Student: What is the target, and where is its site?

Tutor: It is an aspartate/glutamate racemase family protein from Bacteroidota, possibly just one domain. The site spans a helical region, a short strand and adjoining loops. All structures and binding effects here are computational estimates that no experiment has checked.

Student: The target sequence is MKKIGLVGGMSWVSTMDYYKFINEGINEKLGGLHFGECIIYSLNFSDIQEKGWVNSYELLLHACESLKRSGADALVLPIFL

The starting binder, a nanobody, is EVQLVESGGGLVQPGGSLRLSCAASGVTSGFLLTGWFRQAPGKGREFVATHFEFRGRGRTNYADSVKGRFTISRDNAGNSVYLQMNSLRAEDTAVYYCLFLYQDPDYPFLFYLYWGQGTQVTVSS

Computed backbone of the complex, before any changes:
Amino acid sequence: MKKIGLVGGMSWVSTMDYYKFINEGINEKLGGLHFGECIIYSLNFSDIQEKGWVNSYELLLHACESLKRSGADALVLPIFL
Amino acid sequence: EVQLVESGGGLVQPGGSLRLSCAASGVTSGFLLTGWFRQAPGKGREFVATHFEFRGRGRTNYADSVKGRFTISRDNAGNSVYLQMNSLRAEDTAVYYCLFLYQDPDYPFLFYLYWGQGTQVTVSS
């Protein structure tokens, strides 16, 4: 199982739901005590709200690069869920 | 396998023009973010131009230092991105990197970040 990078914080409550959904999905497929190895880069919602998603490319890139550097090869961007 | 191939760099006099190209192979369309960054000697990597697109809405953004002189574009097939650089100045001298935030063809919420290897642009008399 690849390590999953989740870009969150938009909001932190929704990020909790996505984290839950990801782990429930993995466990449904694999059973037992199988869950996802996951890193969450939680953005500050104020930064996103002020700029909007289209203008927040720098924050998105920074989060993605941080996750990739930490070994998360597959990146989940909740705005596409 | 995704590969990025950059081209178009070189030596040019102040006031001149160059067109950079970055071609992505091994992909289908679906990039959330495409763009160009640059790194001058002794400095960090700096934003130049990006195109961000989400749910049919897109925005092109430029660094203030290049606005009005540089234009980002891409071909109709979506696999290449270009940077047209006009009215070049000595301060534009840098290694230019393209980047793609590539959407997984089977899972639209999954993405992969790729950087090009860079192409040198030198603006000098």
């Amino acid at each position: 199982m690849k390590k999953i990078g989740l870009v969150g914080g938009m909001s932190w409550v929704s990020t909790m739901d996505y984290y839950k959904f990801i782990n429930e999905g993995i466990n449904e497929k694999l059973g037992g005590l199988h869950f996802g190895e996951c890193i969450i880069y939680s953005l500050n919602f104020s930064d996103i709200q002020e700029k909007g998603w289209v203008n927040s490319y720098e924050l998105l890139l920074h989060a993605c690069e941080s996750l990739k550097r930490s070994g998360a090869d597959a990146l989940v961007l909740p705005i596409f869920l | 396998e995704v590969q990025l191939v950059e081209s178009g760099g070189g030596l040019v006099q102040p006031g001149g023009s160059l067109r950079l190209s970055c071609a992505a192979s091994g992909v289908t369309s679906g990039f959330l973010l495409t763009g160009w960054f640059r790194q001058a000697p002794g400095k960090g990597r700096e934003f130049v131009a990006t195109h961000f697109e989400f749910r049919g809405r897109g925005r092109t953004n430029y660094a203030d230092s290049v606005k009005g002189r540089f234009t980002i574009s891409r071909d109709n097939a979506g696999n290449s991105v270009y940077l047209q650089m006009n009215s070049l100045r000595a301060e534009d001298t840098a290694v230019y990197y393209c980047l793609f935030l590539y959407q997984d063809p089977d899972y639209p919420f999954l993405f992969y970040l790729y950087w090009g290897q860079g192409t040198q642009v030198t603006v000098s008399s």

Both are numbered sequentially, and every substitution is in the binder. What does Phe52Val/Phe109Thr/Leu113Val do?

Tutor: It is disfavored by the calculation. CDR2 and CDR3 both lose hydrophobic bulk, but neither this variant nor the start docks reliably, so contacts cannot explain the result. The start remains the working design.

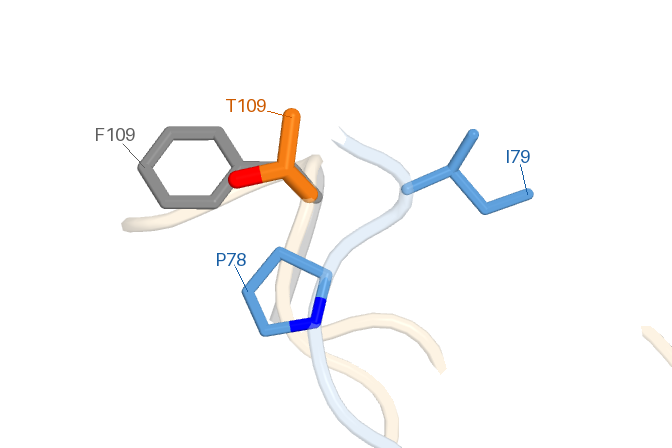
Phe109Thr is shown with target Pro78 and Ile79; in close-ups, old side chains are gray, new ones orange and target residues blue. The close-ups each come from a single predicted structure, whose polar contacts are dashed; the text counts only contacts that most of the models share.

Student: What about Phe109Leu/Leu113Lys?

Tutor: That is predicted to bind worse. CDR3 gives up a ring and gains a positive charge, with no dependable placement on the target.

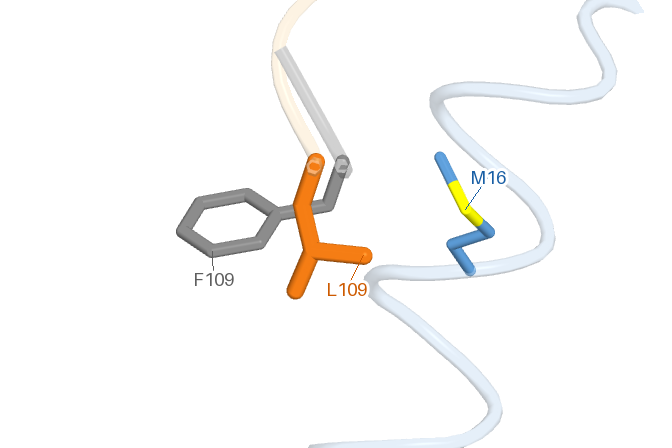
Phe109Leu is shown with target Met16.

Student: And Phe52Tyr/Phe109Leu/Phe111Asp?

Tutor: It underperforms in silico. CDR2 gains a hydroxyl, while CDR3 trades aromatics for leucine and an acid. Burying an acid is costly, but the pose is too uncertain to say that happens here.

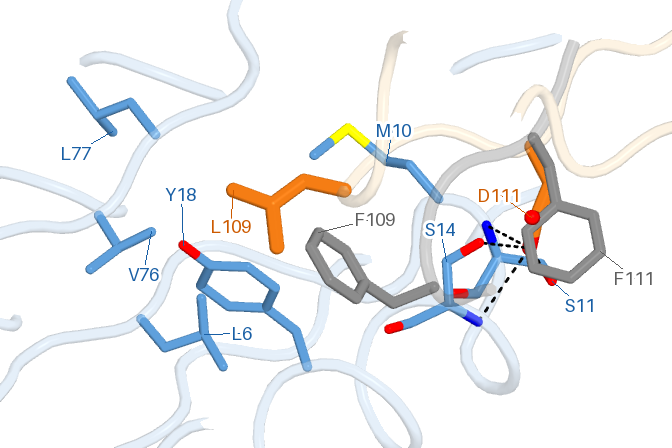
Phe111Asp and Phe109Leu are shown with target residues including Tyr18, Val76 and Leu77.

Student: How does Gly58Tyr/Tyr112Met fare?

Tutor: By the model, it is less likely to bind. A flexible CDR2 glycine becomes bulky and CDR3 loses a ring, leaving the docking unresolved.

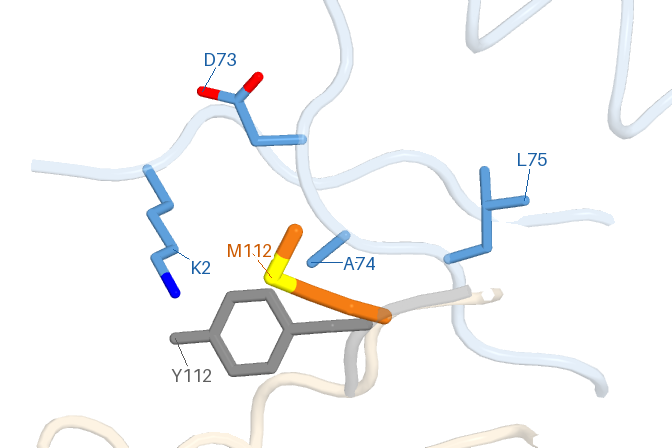
Tyr112Met is shown with target Lys2, Asp73, Ala74 and Leu75.

Student: What comes of Glu53Asp/Phe54Tyr/Arg55Asn?

Tutor: Predicted binding is about unchanged. Shortening an acid, adding a hydroxyl and removing a positive charge in CDR2 yields no trustworthy pose, so the start stays.

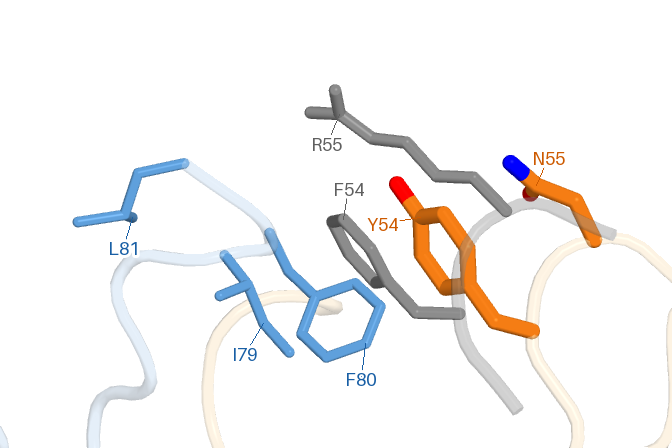
Phe54Tyr and Arg55Asn are shown with target Ile79, Phe80 and Leu81.

Student: And Leu33Phe/Tyr112Asp/Leu113Gly?

Tutor: This is predicted to diminish binding. CDR1 gains a ring and CDR3 sheds considerable nonpolar surface, though there are no reliable contacts to interpret.

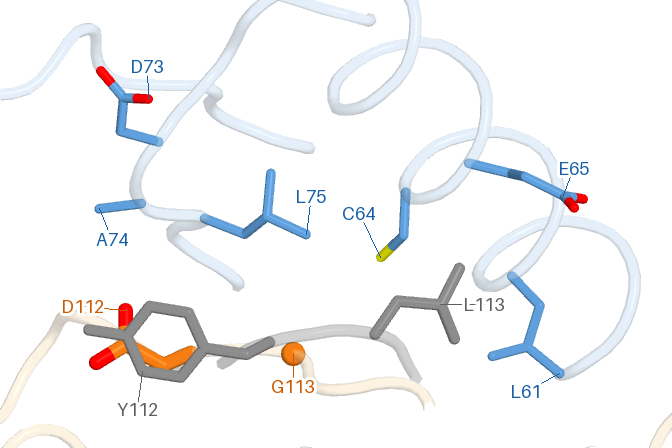
Leu113Gly and Tyr112Asp are shown with target residues including Cys64, Glu65, Asp73 and Ala74.

Student: What about Thr50Glu/Phe111Trp?

Tutor: The calculation disfavors it. It puts a charge in CDR2 and a larger ring in CDR3, and the binder's position remains uncertain.

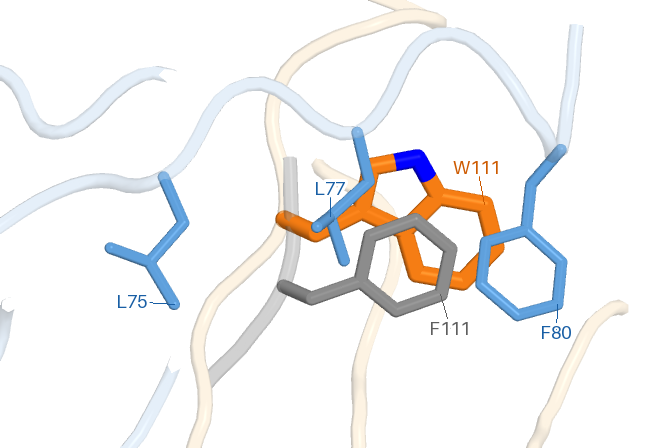
Phe111Trp is shown with target Leu75, Leu77 and Phe80.

Student: How about Pro108Glu/Leu110Tyr/Leu113Phe?

Tutor: It is predicted to bind worse. CDR3 exchanges a rigid proline for an acid and its leucines at 110 and 113 for aromatics, without settling on the target.

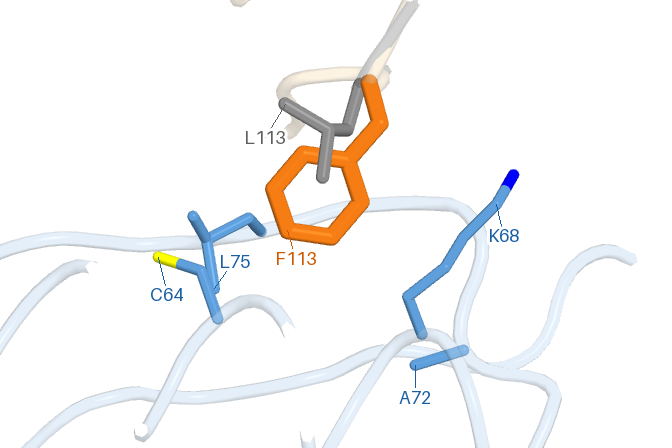
Leu113Phe is shown with target Cys64, Lys68, Ala72 and Leu75.

Student: What does Leu33Ile/Glu53Asp/Phe54Tyr do?

Tutor: It is predicted to bind far better and becomes the working design. A credible pose now appears. In CDR1, Ile33 rests against target Tyr57 and Leu61. In CDR2, Tyr54 nestles among target Trp53, Val54 and Phe80, while the binder's Asp53 makes no lasting contact. A branched hydrocarbon and an aromatic ring plausibly suit these largely nonpolar surfaces.

The same substitutions at 53 and 54 made no net difference alongside Arg55Asn. Ile33 may therefore matter, or keeping the binder's Arg55, or the combination; no variant separates these possibilities.

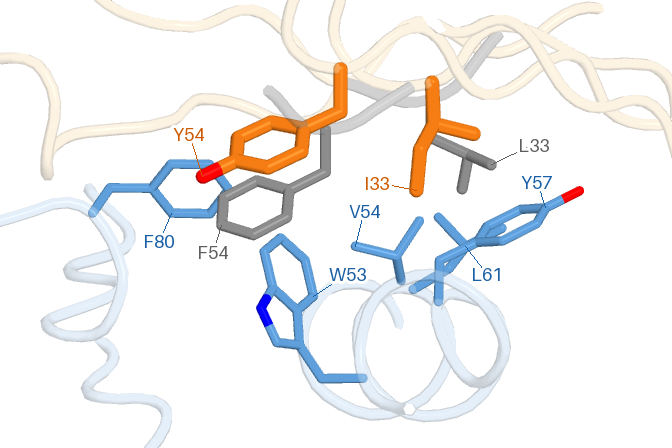
Phe54Tyr and Leu33Ile are shown with target Trp53, Val54, Tyr57, Leu61 and Phe80.

Student: From there, what about Phe109Tyr/Phe111Tyr/Leu113Val?

Tutor: It underperforms badly in silico, and the pose becomes unreliable. In the working design, the binder's Phe109 and Phe111 form main-chain hydrogen bonds with target Leu77 and Leu75, respectively, much as neighboring strands pair. The Phe109 ring meets target Phe80 and Leu81, and the Phe111 ring meets target Leu77 and Phe80. The binder's Leu113 lies against target Glu65 and Lys68, with a backbone hydrogen bond to the latter.

Hydroxyls may fit poorly in that greasy patch, and valine may reach less far than leucine, but their effects are not separable.

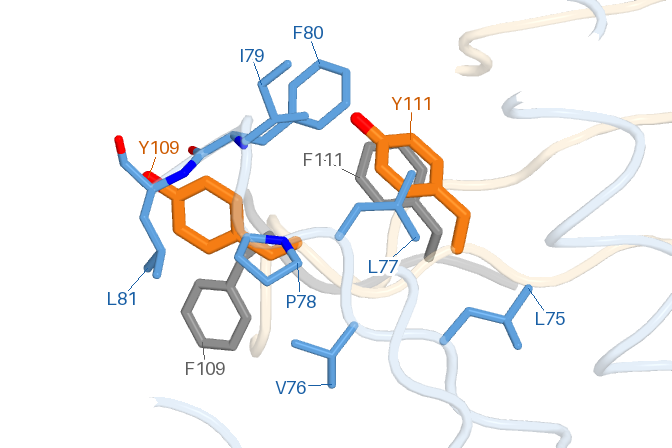
Phe111Tyr and Phe109Tyr are shown with the target stretch from Leu75 to Leu81.

Student: And Phe52Asp/Pro108Trp/Leu113Arg?

Tutor: By the model, it is much less likely to bind, with no convincing docking left. The binder's Phe52 sits against target Trp53, Val54 and Tyr57, a patch that probably suits a ring better than a small acid. Its Pro108 only grazes target Phe80. Arginine at 113 would bring positive charge near target Lys68, although Glu65 is also close, so its role is unclear.

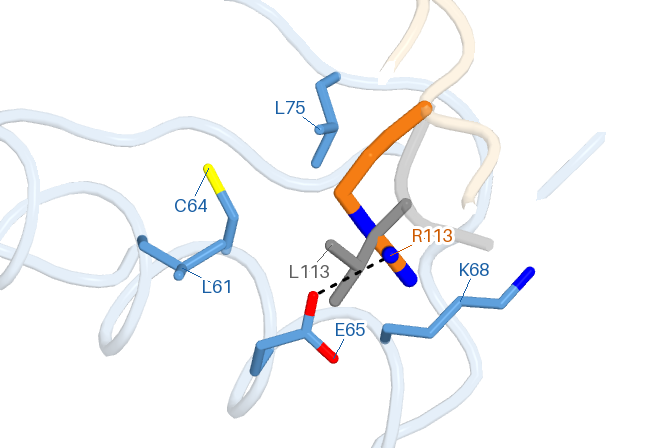
Leu113Arg is shown with target Leu61, Cys64, Glu65, Lys68 and Leu75.

Student: What happens with Gly30Asn/Arg57Ile?

Tutor: The pair is predicted to boost binding and is carried forward as the working design. Position 30 in CDR1 has no persistent target contact before or after. In CDR2, Arg57 had none either, whereas Ile57 just brushes target Val54. The binder's framework Asn61 also comes to rest against target Glu58. A nonpolar side chain may suit the patch's rim, but such modest changes explain the gain only in part.

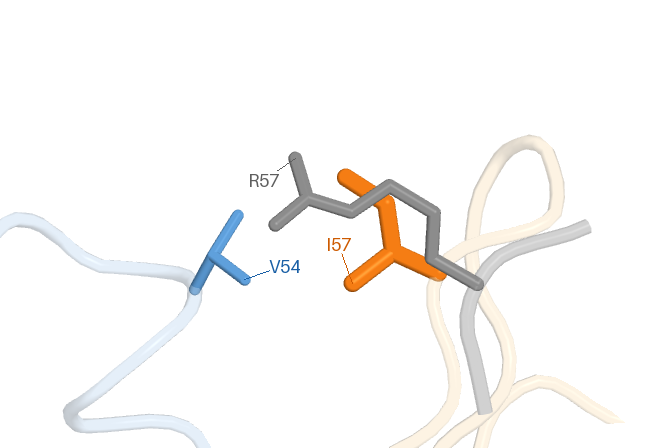
Arg57Ile is shown with target Val54.

Student: How does Leu110Tyr/Tyr112Phe fare?

Tutor: It is strongly disfavored by the calculation. Binder position 110 moves from target Ala74 to Val76, while Phe112 keeps the tyrosine's contacts with target Asp73 and Ala74. The pose shifts, and new contacts form, including binder Phe52 with target Phe80. However, the binder's Ile33 leaves target Leu61, and its Thr50 loses both packing and a hydrogen bond with target Tyr57. A ring at 110 may disturb the fit along the strand, though the missing hydroxyl at 112 could contribute.

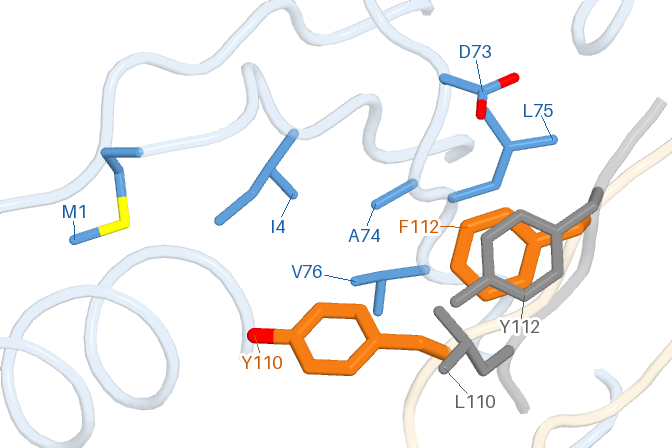
Leu110Tyr and Tyr112Phe are shown with target residues including Asp73, Ala74 and Val76.

Student: What about Phe52Asp/Leu110Asp?

Tutor: Predicted binding is far worse, and the model cannot place the binder with confidence. Acids replace the ring against target Trp53, Val54 and Tyr57 and the leucine against target Ala74. Stripping water from charges at such surfaces is probably costly.

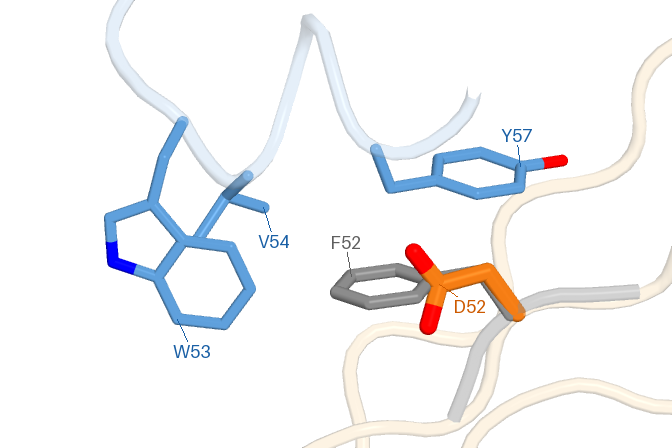
Phe52Asp is shown with target Trp53, Val54 and Tyr57.

Student: And Tyr54Lys/Leu101Phe/Phe109Val?

Tutor: That is predicted to diminish binding sharply. The binder's Lys54 hydrogen-bonds to the backbone of target Leu81, abandoning the tyrosine's nonpolar contacts. In CDR3, Phe101 keeps target Cys64 and adds Leu77 and Phe80. Val109 touches target Val76 and Leu81 but lacks the main-chain bond to target Leu77.

As the binder shifts, its Ile33 trades target Tyr57 and Leu61 for Phe80, its Phe52 leaves target Trp53, and its Phe47 reaches target Tyr57 and Glu58. The new contacts apparently do not make up for the old.

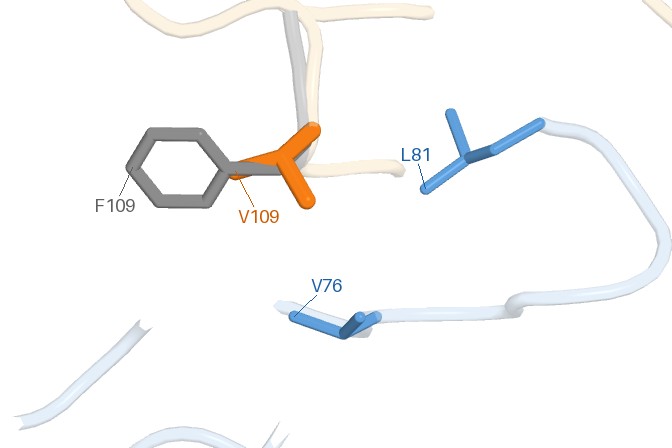
Phe109Val is shown with target Val76 and Leu81.

Student: What does Thr50Asp/Phe109Arg/Leu113Phe do?

Tutor: In silico it underperforms by a wide margin, with no dependable pose. Aspartate replaces the threonine that touches and hydrogen-bonds to target Tyr57. Arginine puts a charge where a ring met target Leu81, and phenylalanine may crowd target Glu65 and Lys68. Any of these could be responsible.

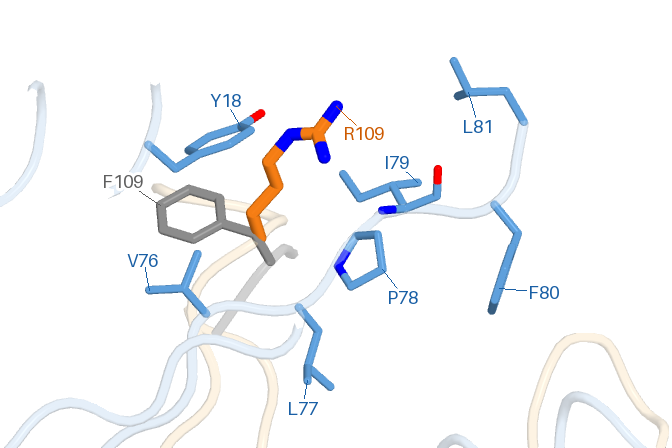
Phe109Arg is shown with target Tyr18 and the stretch from Val76 to Leu81.

Student: Which design is best overall?

Tutor: The one carrying Gly30Asn/Leu33Ile/Glu53Asp/Phe54Tyr/Arg57Ile, which is predicted to bind far better than the start, with a confidently modeled interface. Its sequence is EVQLVESGGGLVQPGGSLRLSCAASGVTSNFLITGWFRQAPGKGREFVATHFDYRGIGRTNYADSVKGRFTISRDNAGNSVYLQMNSLRAEDTAVYYCLFLYQDPDYPFLFYLYWGQGTQVTVSS

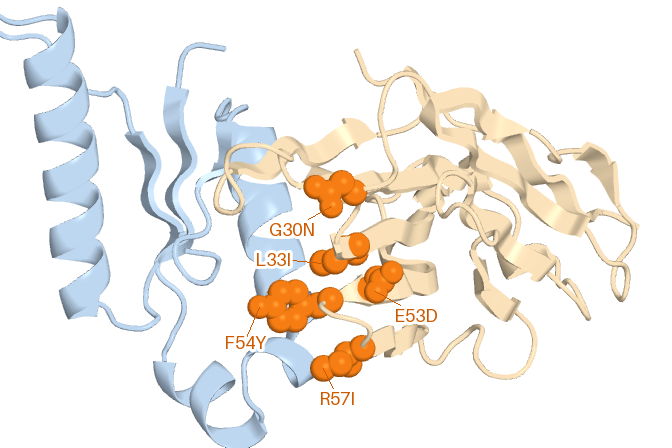
The final complex shows the target in pale blue, the binder in pale orange and side chains that differ from the start as orange spheres.

Student: What does this target want from a binder?

Tutor: The predictions favor broad nonpolar cover anchored by hydrogen bonds. Binder Phe52 and Tyr54 put aromatic rings on target Trp53 and Val54, while the aliphatic Ile33 covers target Tyr57 and Leu61, helped at Leu61 by binder Phe37 and Leu99. Polar binder residues Thr50, Arg59 and Asn61 hydrogen-bond to target Tyr57, Asn55 and Glu58, respectively.

In CDR3, the model favors keeping Phe109, Leu110, Phe111, Tyr112 and Leu113. This stretch pairs its backbone with target Leu75 and Leu77, lays rings on target Phe80 and Leu81, and reaches the target helix at Lys68.

The predictions argue against charges at binder positions 50, 52, 54 and 109 through 113, and against resizing those CDR3 side chains. Since substitutions always came in groups, that advice is firmer for the patches than for any single residue.